Changing a minibinder against a Knr4/Smi1-like protein

The target is a Knr4/Smi1-like domain-containing protein from Ligilactobacillus.

Target sequence: MTAESIISMLKEISDNGNKKYPVTDFGGVFNFRITFFDKIPNDVANKLIELNLPDEVIELLRYTNGLNLFEDEFKGMELGGPVCKIYSGQEILQRYQESIDKDLIPILLFRDYGEMCINIRNYKQKKDYLTYPGMEMDKCFKCTFLKWLEMFIVANGNAFWEWNF

Starting binder: SEMEELAERMEKVAEKVLEEDPKGGKYTKPYMNRVKNKLSEAYDETDDPEEQKEYAEELKAKLRYAEALLKLIRRRKKR

Co-folded model of the target and the binder:
């Protein structure tokens, strides 16, 4: 899917943040909200291009400069924040400047697992570049960013990659 | 009280999650504590027994999630 169609789908399915979390081994039923932001400023987008971030990441940020997926809410009260936070362009730049390994650029936080990074060296070499959240940095998904995001949304914020084990 | 017992259990689970999985737990512990604090504050601020019950039931549901996450972390470590 394109970034436009993913954002369109998210707006359609979010029902103003009242999305129930599937009951698995975790138990419980949750009401979720999605928070959208204004588009990325052009100067920030240009800086991300200079870092060689994948076009798919920057294109998403052109529709929403950051994204709070599956925010925890009860009776109108925001509880603990999003299950997954896609960083704004400014947050990506800040985290890149603070990072030790300049080949790994954090782009999102999956709260219970850790950060997903873009492996820029792999991206330049046309190799798999999307790291597993909180896993060893040399292990990457075989899909691109927007495909991963589509599968994650379809899985309602679950770690769908663990389902195959 | 039931609410105080639930909050105490959530705090203990949050500490264990951080201890046993520092990479994820450094994000999960603050989340669990924020949930606990917000629901406890709402519980304490209402005089309506039905609302108090709703806040306690929600904290109980979040505690089940927290305990399930801790079990998952422990299963991963046994591999």
């Amino acid at each position: 899917m394109t970034a436009e169609s993913i954002i369109s789908m998210l707006k359609e399915i979010s029902d103003n943040g009242n999305k129930k979390y599937p009951v698995t081994d975790f138990g419980g039923v949750f009401n979720f909200r999605i928070t959208f932001f204004d588009k990325i400023p052009n100067d920030v987008a240009n800086k991300l291009i200079e870092l060689n971030l994948p076009d798919e990441v920057i294109e998403l940020l052109r529709y929403t400069n950051g994204l709070n997926l599956f925010e925890d809410e009860f009776k109108g009260m925001e509880l603990g924040g999003p299950v997954c936070k896609i960083y704004s362009g400014q947050e990506i730049l800040q985290r890149y400047q603070e990072s030790i390994d300049k080949d790994l650029i954090p782009i999102l936080l999956f709260r219970d697992y850790g950060e997903m990074c873009i492996n820029i060296r792999n991206y330049k070499q046309k190799k798999d570049y999307l790291t597993y959240p909180g896993m060893e940095m040399d292990k990457c998904f075989k899909c691109t960013f927007l495909k991963w995001l589509e599968m994650f949304i379809v899985a309602n914020g679950n770690a769908f990659w663990e389902w195959n084990f | 009280s039931e609410m105080e017992e639930l909050a105490e259990r959530m705090e203990k689970v949050a500490e264990k999650v951080l201890e046993e999985d520092p990479k994820g737990g450094k994000y999960t512990k603050p989340y669990m504590n924020r949930v606990k604090n917000k629901l406890s504050e709402a519980y304490d601020e209402t005089d309506d027994p039905e609302e108090q019950k709703e806040y306690a039931e929600e904290l109980k549901a979040k505690l089940r999630y927290a305990e399930a996450l801790l079990k998952l972390i422990r299963r991963r470590k046994k591999r």

All structures and outcomes here are computed, and none has been confirmed by experiment.

1. The binder's Ala61, in helix 3, only grazes target Phe30. Is A61L helpful or harmful to the complex? Prediction: helpful, and this becomes the parent for the next step. Leucine packs against target Phe26, Gly28 and Phe30, probably filling a hydrophobic space that alanine leaves open. Binder Arg64 also gains a hydrogen bond to the Phe26 backbone.

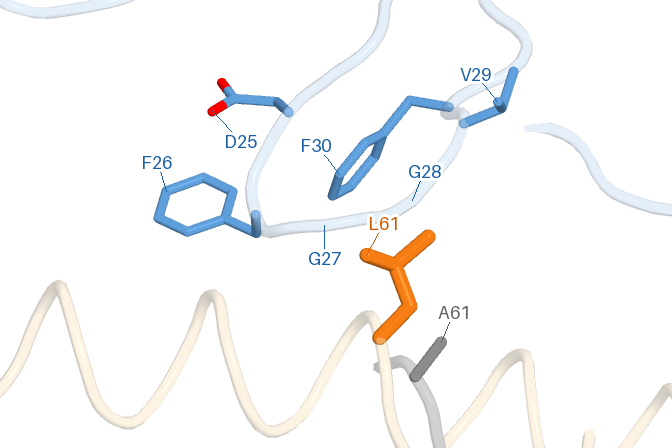
A61L beside target Phe26, Gly28 and Phe30, with the old side chain gray, the new one orange and the target blue. Throughout, dashed lines are the polar contacts of just the one model drawn; a bond that most other predictions lack is treated as absent in the text.

2. In helix 3, binder Arg64 makes that backbone bond, while Arg75 brushes target Asn164. Would R64H with R75N improve on the parent? Prediction: no, a step backward. His64 scarcely reaches target Phe26, Asn75 has no steady contact, and binder Leu61 slips off Phe26. Histidine may be too short to keep the bond, though either change could be responsible.

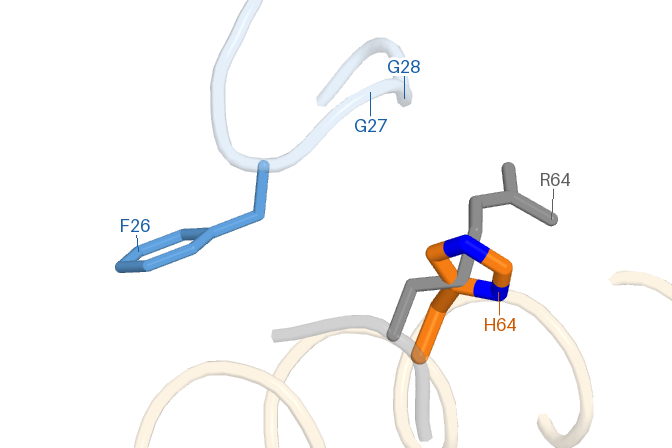
R64H near target Phe26, Gly27 and Gly28.

3. Binder Val35 and Leu39, in helix 2, both rest on target Leu79. Does V35F with L39P make a weaker binder? Prediction: yes, far weaker. No reliable bound arrangement emerges, so there are no contacts to interpret. Proline may disrupt the helix, and phenylalanine may crowd the interface.

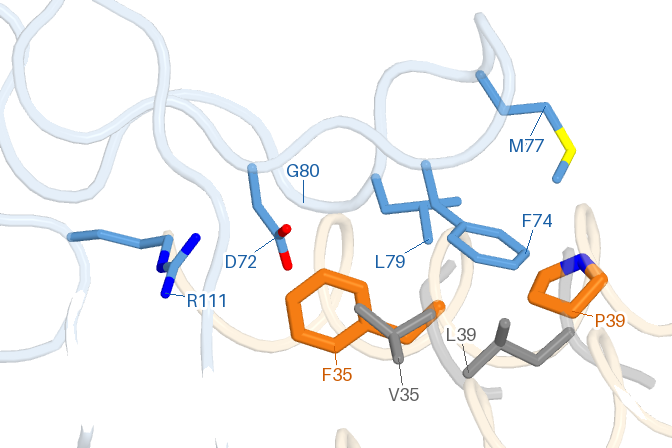
V35F and L39P with target Phe74, Met77 and Leu79.

4. Binder Gly24, in helix 2, skims the target loop from Arg111 to Gly114. Tyr65, in helix 3, packs on target Phe26 and Asp112 and hydrogen-bonds to Arg111 and Asp112. How does binding fare with G24A and Y65K? Prediction: improved binding, giving a new parent. Ala24 packs on target Tyr113 and may steady its own helix. Lys65 lies against target Phe26 and Phe30, but gives up tyrosine's hydrogen bonds and sits near the similarly charged Arg111. The credit cannot be divided.

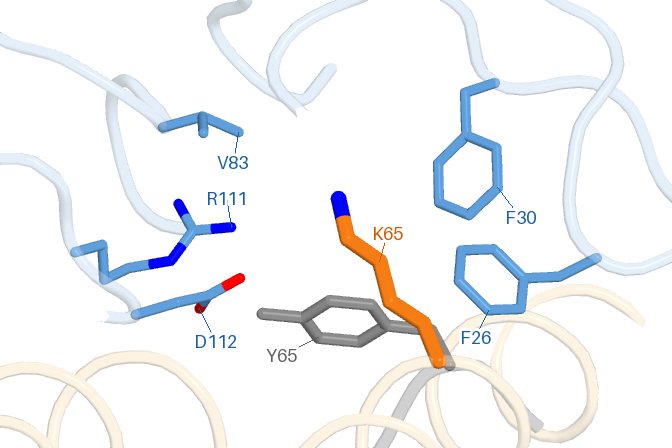
Y65K among target Phe26, Phe30, Arg111 and Asp112.

5. Binder Lys65 lies on those phenylalanines, and Leu72, further along helix 3, touches target Glu162. Is K65P with L72V affinity-enhancing, affinity-reducing or neutral? Prediction: strongly affinity-reducing. Both new residues keep those packing partners, but binder Leu61 leaves target Phe26 and binder Arg76 loses its hydrogen bond to target Tyr113. A mid-helix proline plausibly distorts the binding face.

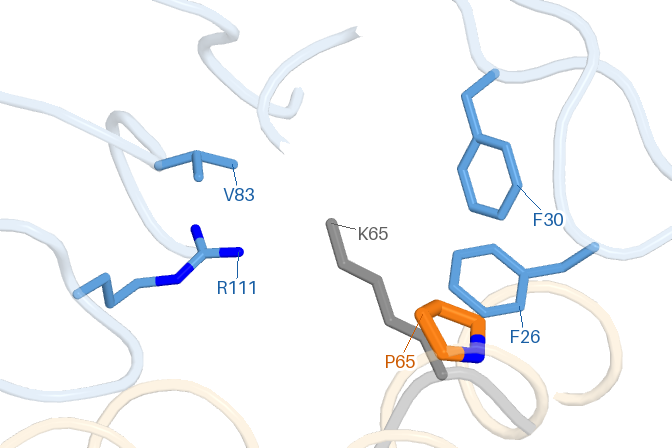
K65P beside target Phe26, Phe30 and Arg111.

6. The binder's Asp21, in a loop, and Met32, in helix 2, have no steady target contact, while Glu58, in helix 3, packs on target Phe74. Is binding preserved with D21S, M32F and E58A? Prediction: no, it is greatly reduced. Ser21 bonds to the backbone of target Gly134, Phe32 grazes Asp112, and Ala58 still meets Phe74. However, binder Leu61 loses target Phe26 and Gly28, suggesting that helix 3 sits less snugly.

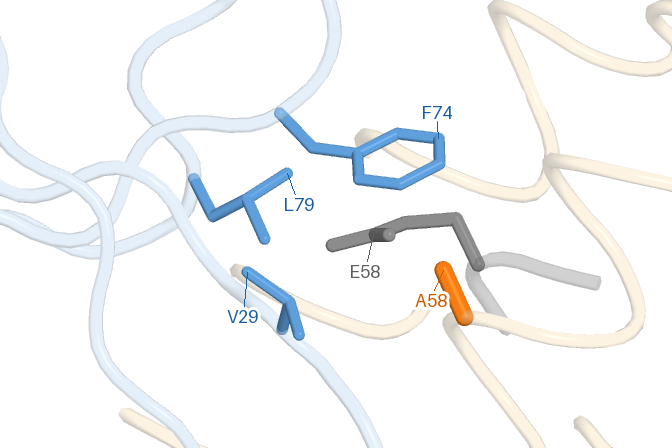
E58A near target Val29, Phe74 and Leu79.

7. Binder Leu39 packs on target Leu79, and Glu58 on Phe74. Do L39P and E58S help or harm the complex? Prediction: they harm it greatly. Ser58 keeps Phe74, but Pro39 almost loses Leu79, and binder Arg34 drops its bond to the backbone of target Gly80. Proline probably costs both helix stability and hydrophobic packing, though serine may contribute.

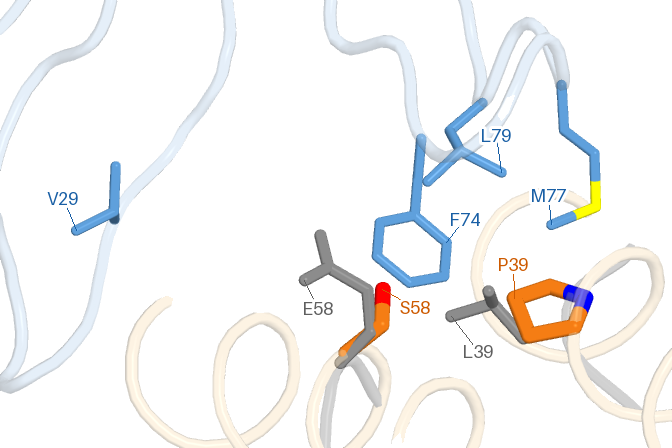
L39P and E58S with target Phe74, Met77 and Leu79.

8. Binder Lys16, in helix 1, makes no lasting target contact, Glu58 meets target Phe74, and Lys65 meets Phe26 and Phe30. Are K16Q, E58A and K65Y together an improvement on the parent? Prediction: no, a large step backward. Gln16 stays clear of the target, Ala58 keeps Phe74, and Tyr65 recovers its hydrogen bonds to target Arg111 and Asp112. Yet binder Leu61 again loses target Phe26 and Gly28. Step 6 shares that loss and E58A, which casts suspicion on the alanine without isolating it.

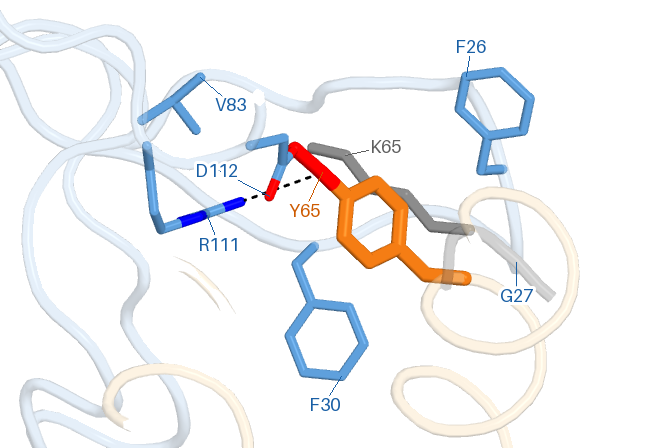
K65Y among target Phe26, Phe30, Arg111 and Asp112.

9. Binder Asn37, in helix 2, has no steady partner on the target. Does N37D weaken binding? Prediction: not weaker, just about equivalent, so the parent stays. Aspartate finds no partner either, which probably explains why the added charge matters little.

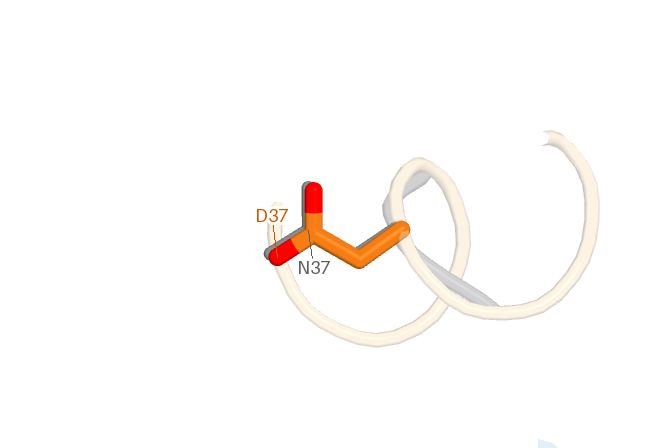
N37D, with no target residue close enough to draw.

10. Binder Leu72 leans on target Glu162. What is the binding outcome of L72Q? Prediction: essentially unchanged, and the change is not kept. Glutamine retains the packing and adds a hydrogen bond to Glu162, while binder Arg79 loses its salt bridge to that residue. The gain and loss may cancel.

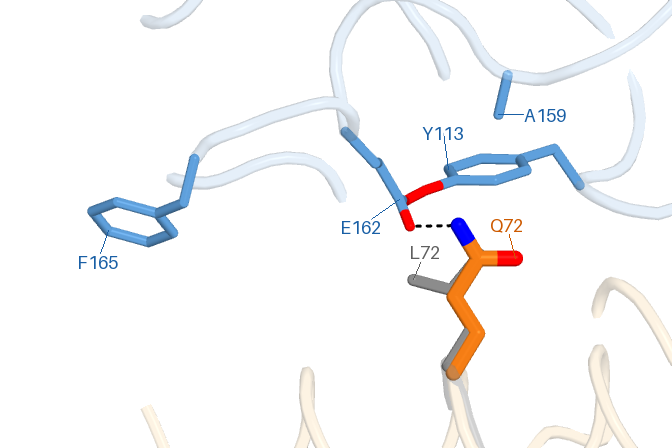
L72Q near target Tyr113 and Glu162.

11. Binder Met32 and Lys60 lack steady target contacts. Lys62, in helix 3, packs on target Phe30 and forms a salt bridge with Asp72. Do M32F, K60A and K62Y enhance affinity, reduce it or leave it alone? Prediction: they enhance it, and all pass into the new parent. Tyr62 packs on target Phe30, Asp72 and Leu79 and hydrogen-bonds to Asp72, so it seems to suit a site that is partly oily and partly polar. Phe32 packs on target Arg111, which binder Tyr31 now hydrogen-bonds to, while Ala60 makes no contact. No change is isolated, and M32F also appears in the unfavorable step 6.

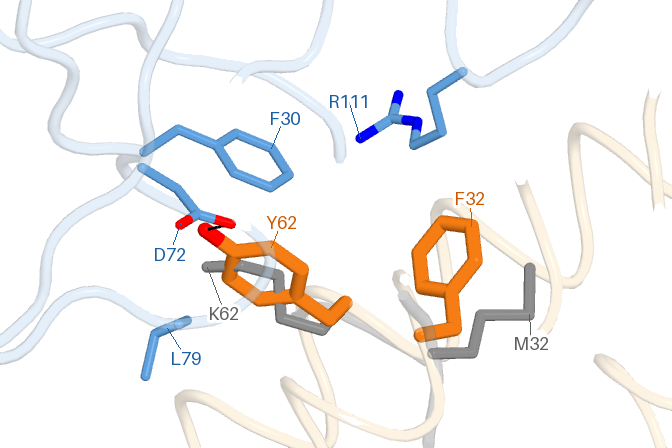
K62Y and M32F with target Phe30, Asp72, Leu79 and Arg111.

12. Along helix 3, binder Tyr55 packs on target Phe74 and Lys75, Glu58 on Phe74, and Leu61 on Phe26, Gly28 and Phe30. Is binding preserved with Y55F, E58V and L61F? Prediction: no, it is reduced. Phe55 keeps its partners and Val58 adds target Phe30, but Phe61 holds only Phe30, and binder Arg64 loses its bond to target Phe26. A rigid ring may fit here less well than leucine.

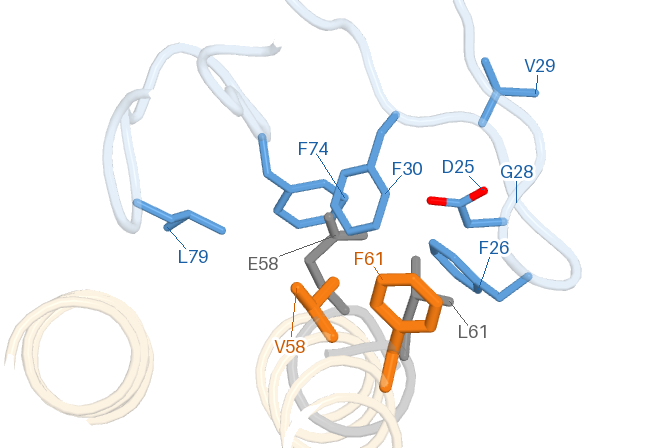
L61F and E58V with target Phe26, Gly28, Phe30 and Phe74.

13. Binder Leu61 and Ala68, in helix 3, both touch target Phe26. Is L61W with A68G helpful or harmful? Prediction: very harmful. Trp61 packs on target Gly27, Gly28 and Phe30 but misses Phe26, which Gly68 hardly reaches. Binder Arg64 again loses its backbone bond. Tryptophan's bulk and glycine's flexibility may both loosen the hold on Phe26.

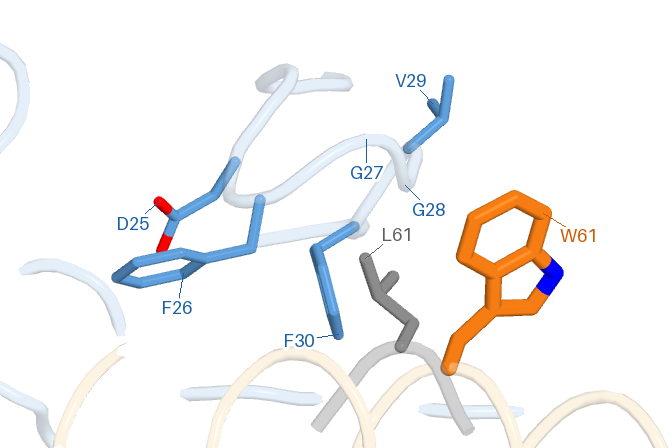
L61W beside target Phe26, Gly27, Gly28 and Phe30.

14. Binder Ala24 sits against target Tyr113. Would A24D improve on the parent? Prediction: no, it falls far behind. Aspartate makes no steady contact, and binder Thr28 and Phe32 lose their hold on target Arg111. A negative charge is probably unwelcome at this close approach to the loop carrying target Asp112.

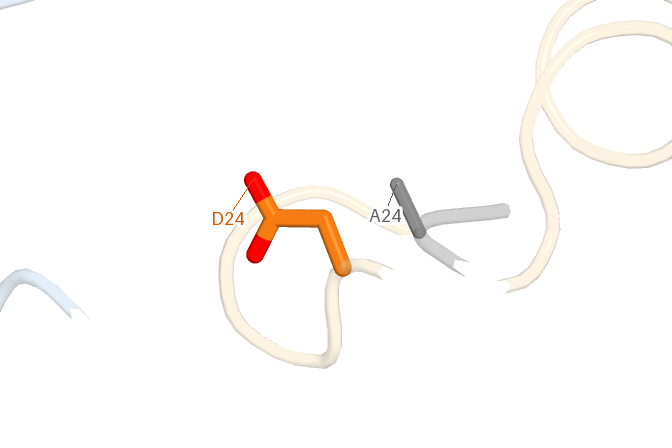
A24D, with the old binder laid onto the new pose and no target residue close enough to draw.

15. Binder Leu39 packs on target Leu79. Does L39E make a weaker binder? Prediction: yes, much weaker. Glutamate leaves Leu79 and only brushes target Phe74, while binder Ala24, further up helix 2, loses target Tyr113. A charged group likely suits this hydrophobic patch poorly.

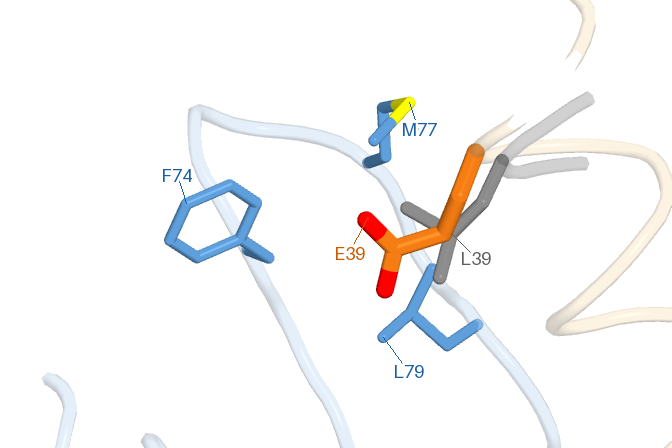
L39E near target Phe74, Met77 and Leu79.

The best design comes from step 11 and carries G24A, M32F, K60A, A61L, K62Y and Y65K. It is predicted to bind far better than the start, with a confidently modelled interface.

Final binder: SEMEELAERMEKVAEKVLEEDPKAGKYTKPYFNRVKNKLSEAYDETDDPEEQKEYAEELALYLRKAEALLKLIRRRKKR

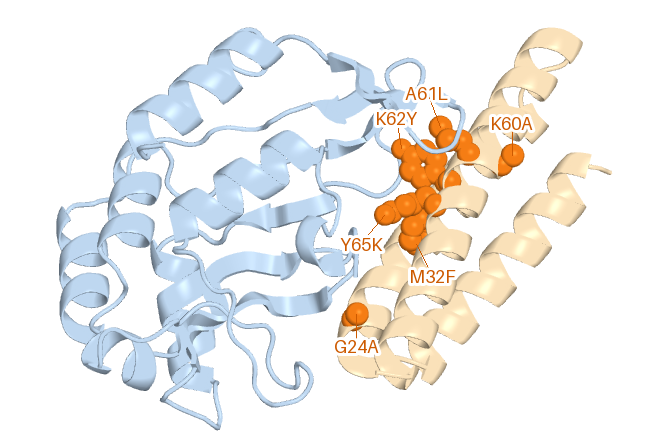
The final complex, with the target pale blue, the binder pale orange and side chains that differ from the start as orange spheres.

The predictions favor a binder whose helices 2 and 3 cover the target's hydrophobic patches and hydrogen-bond to their edges. The clearest preferences, each tested alone, are leucine over alanine at binder position 61, against target Phe26 and Phe30; hydrophobic Leu39 against target Leu79; and small, uncharged Ala24 against target Tyr113.

Evidence from grouped changes supports binder Tyr62 at target Asp72, Phe32 at Arg111, and Arg64, Lys65 and Ala68 around Phe26. Binder Glu58 seems worth keeping, since every variant replacing it does worse, although its contact with target Phe74 does not explain why. Binder position 37 tolerates aspartate, and 72 tolerates glutamine. The predictions argue against acidic residues at binder positions 24 and 39 and, less directly, against aromatic rings at 61 and proline within either binding helix.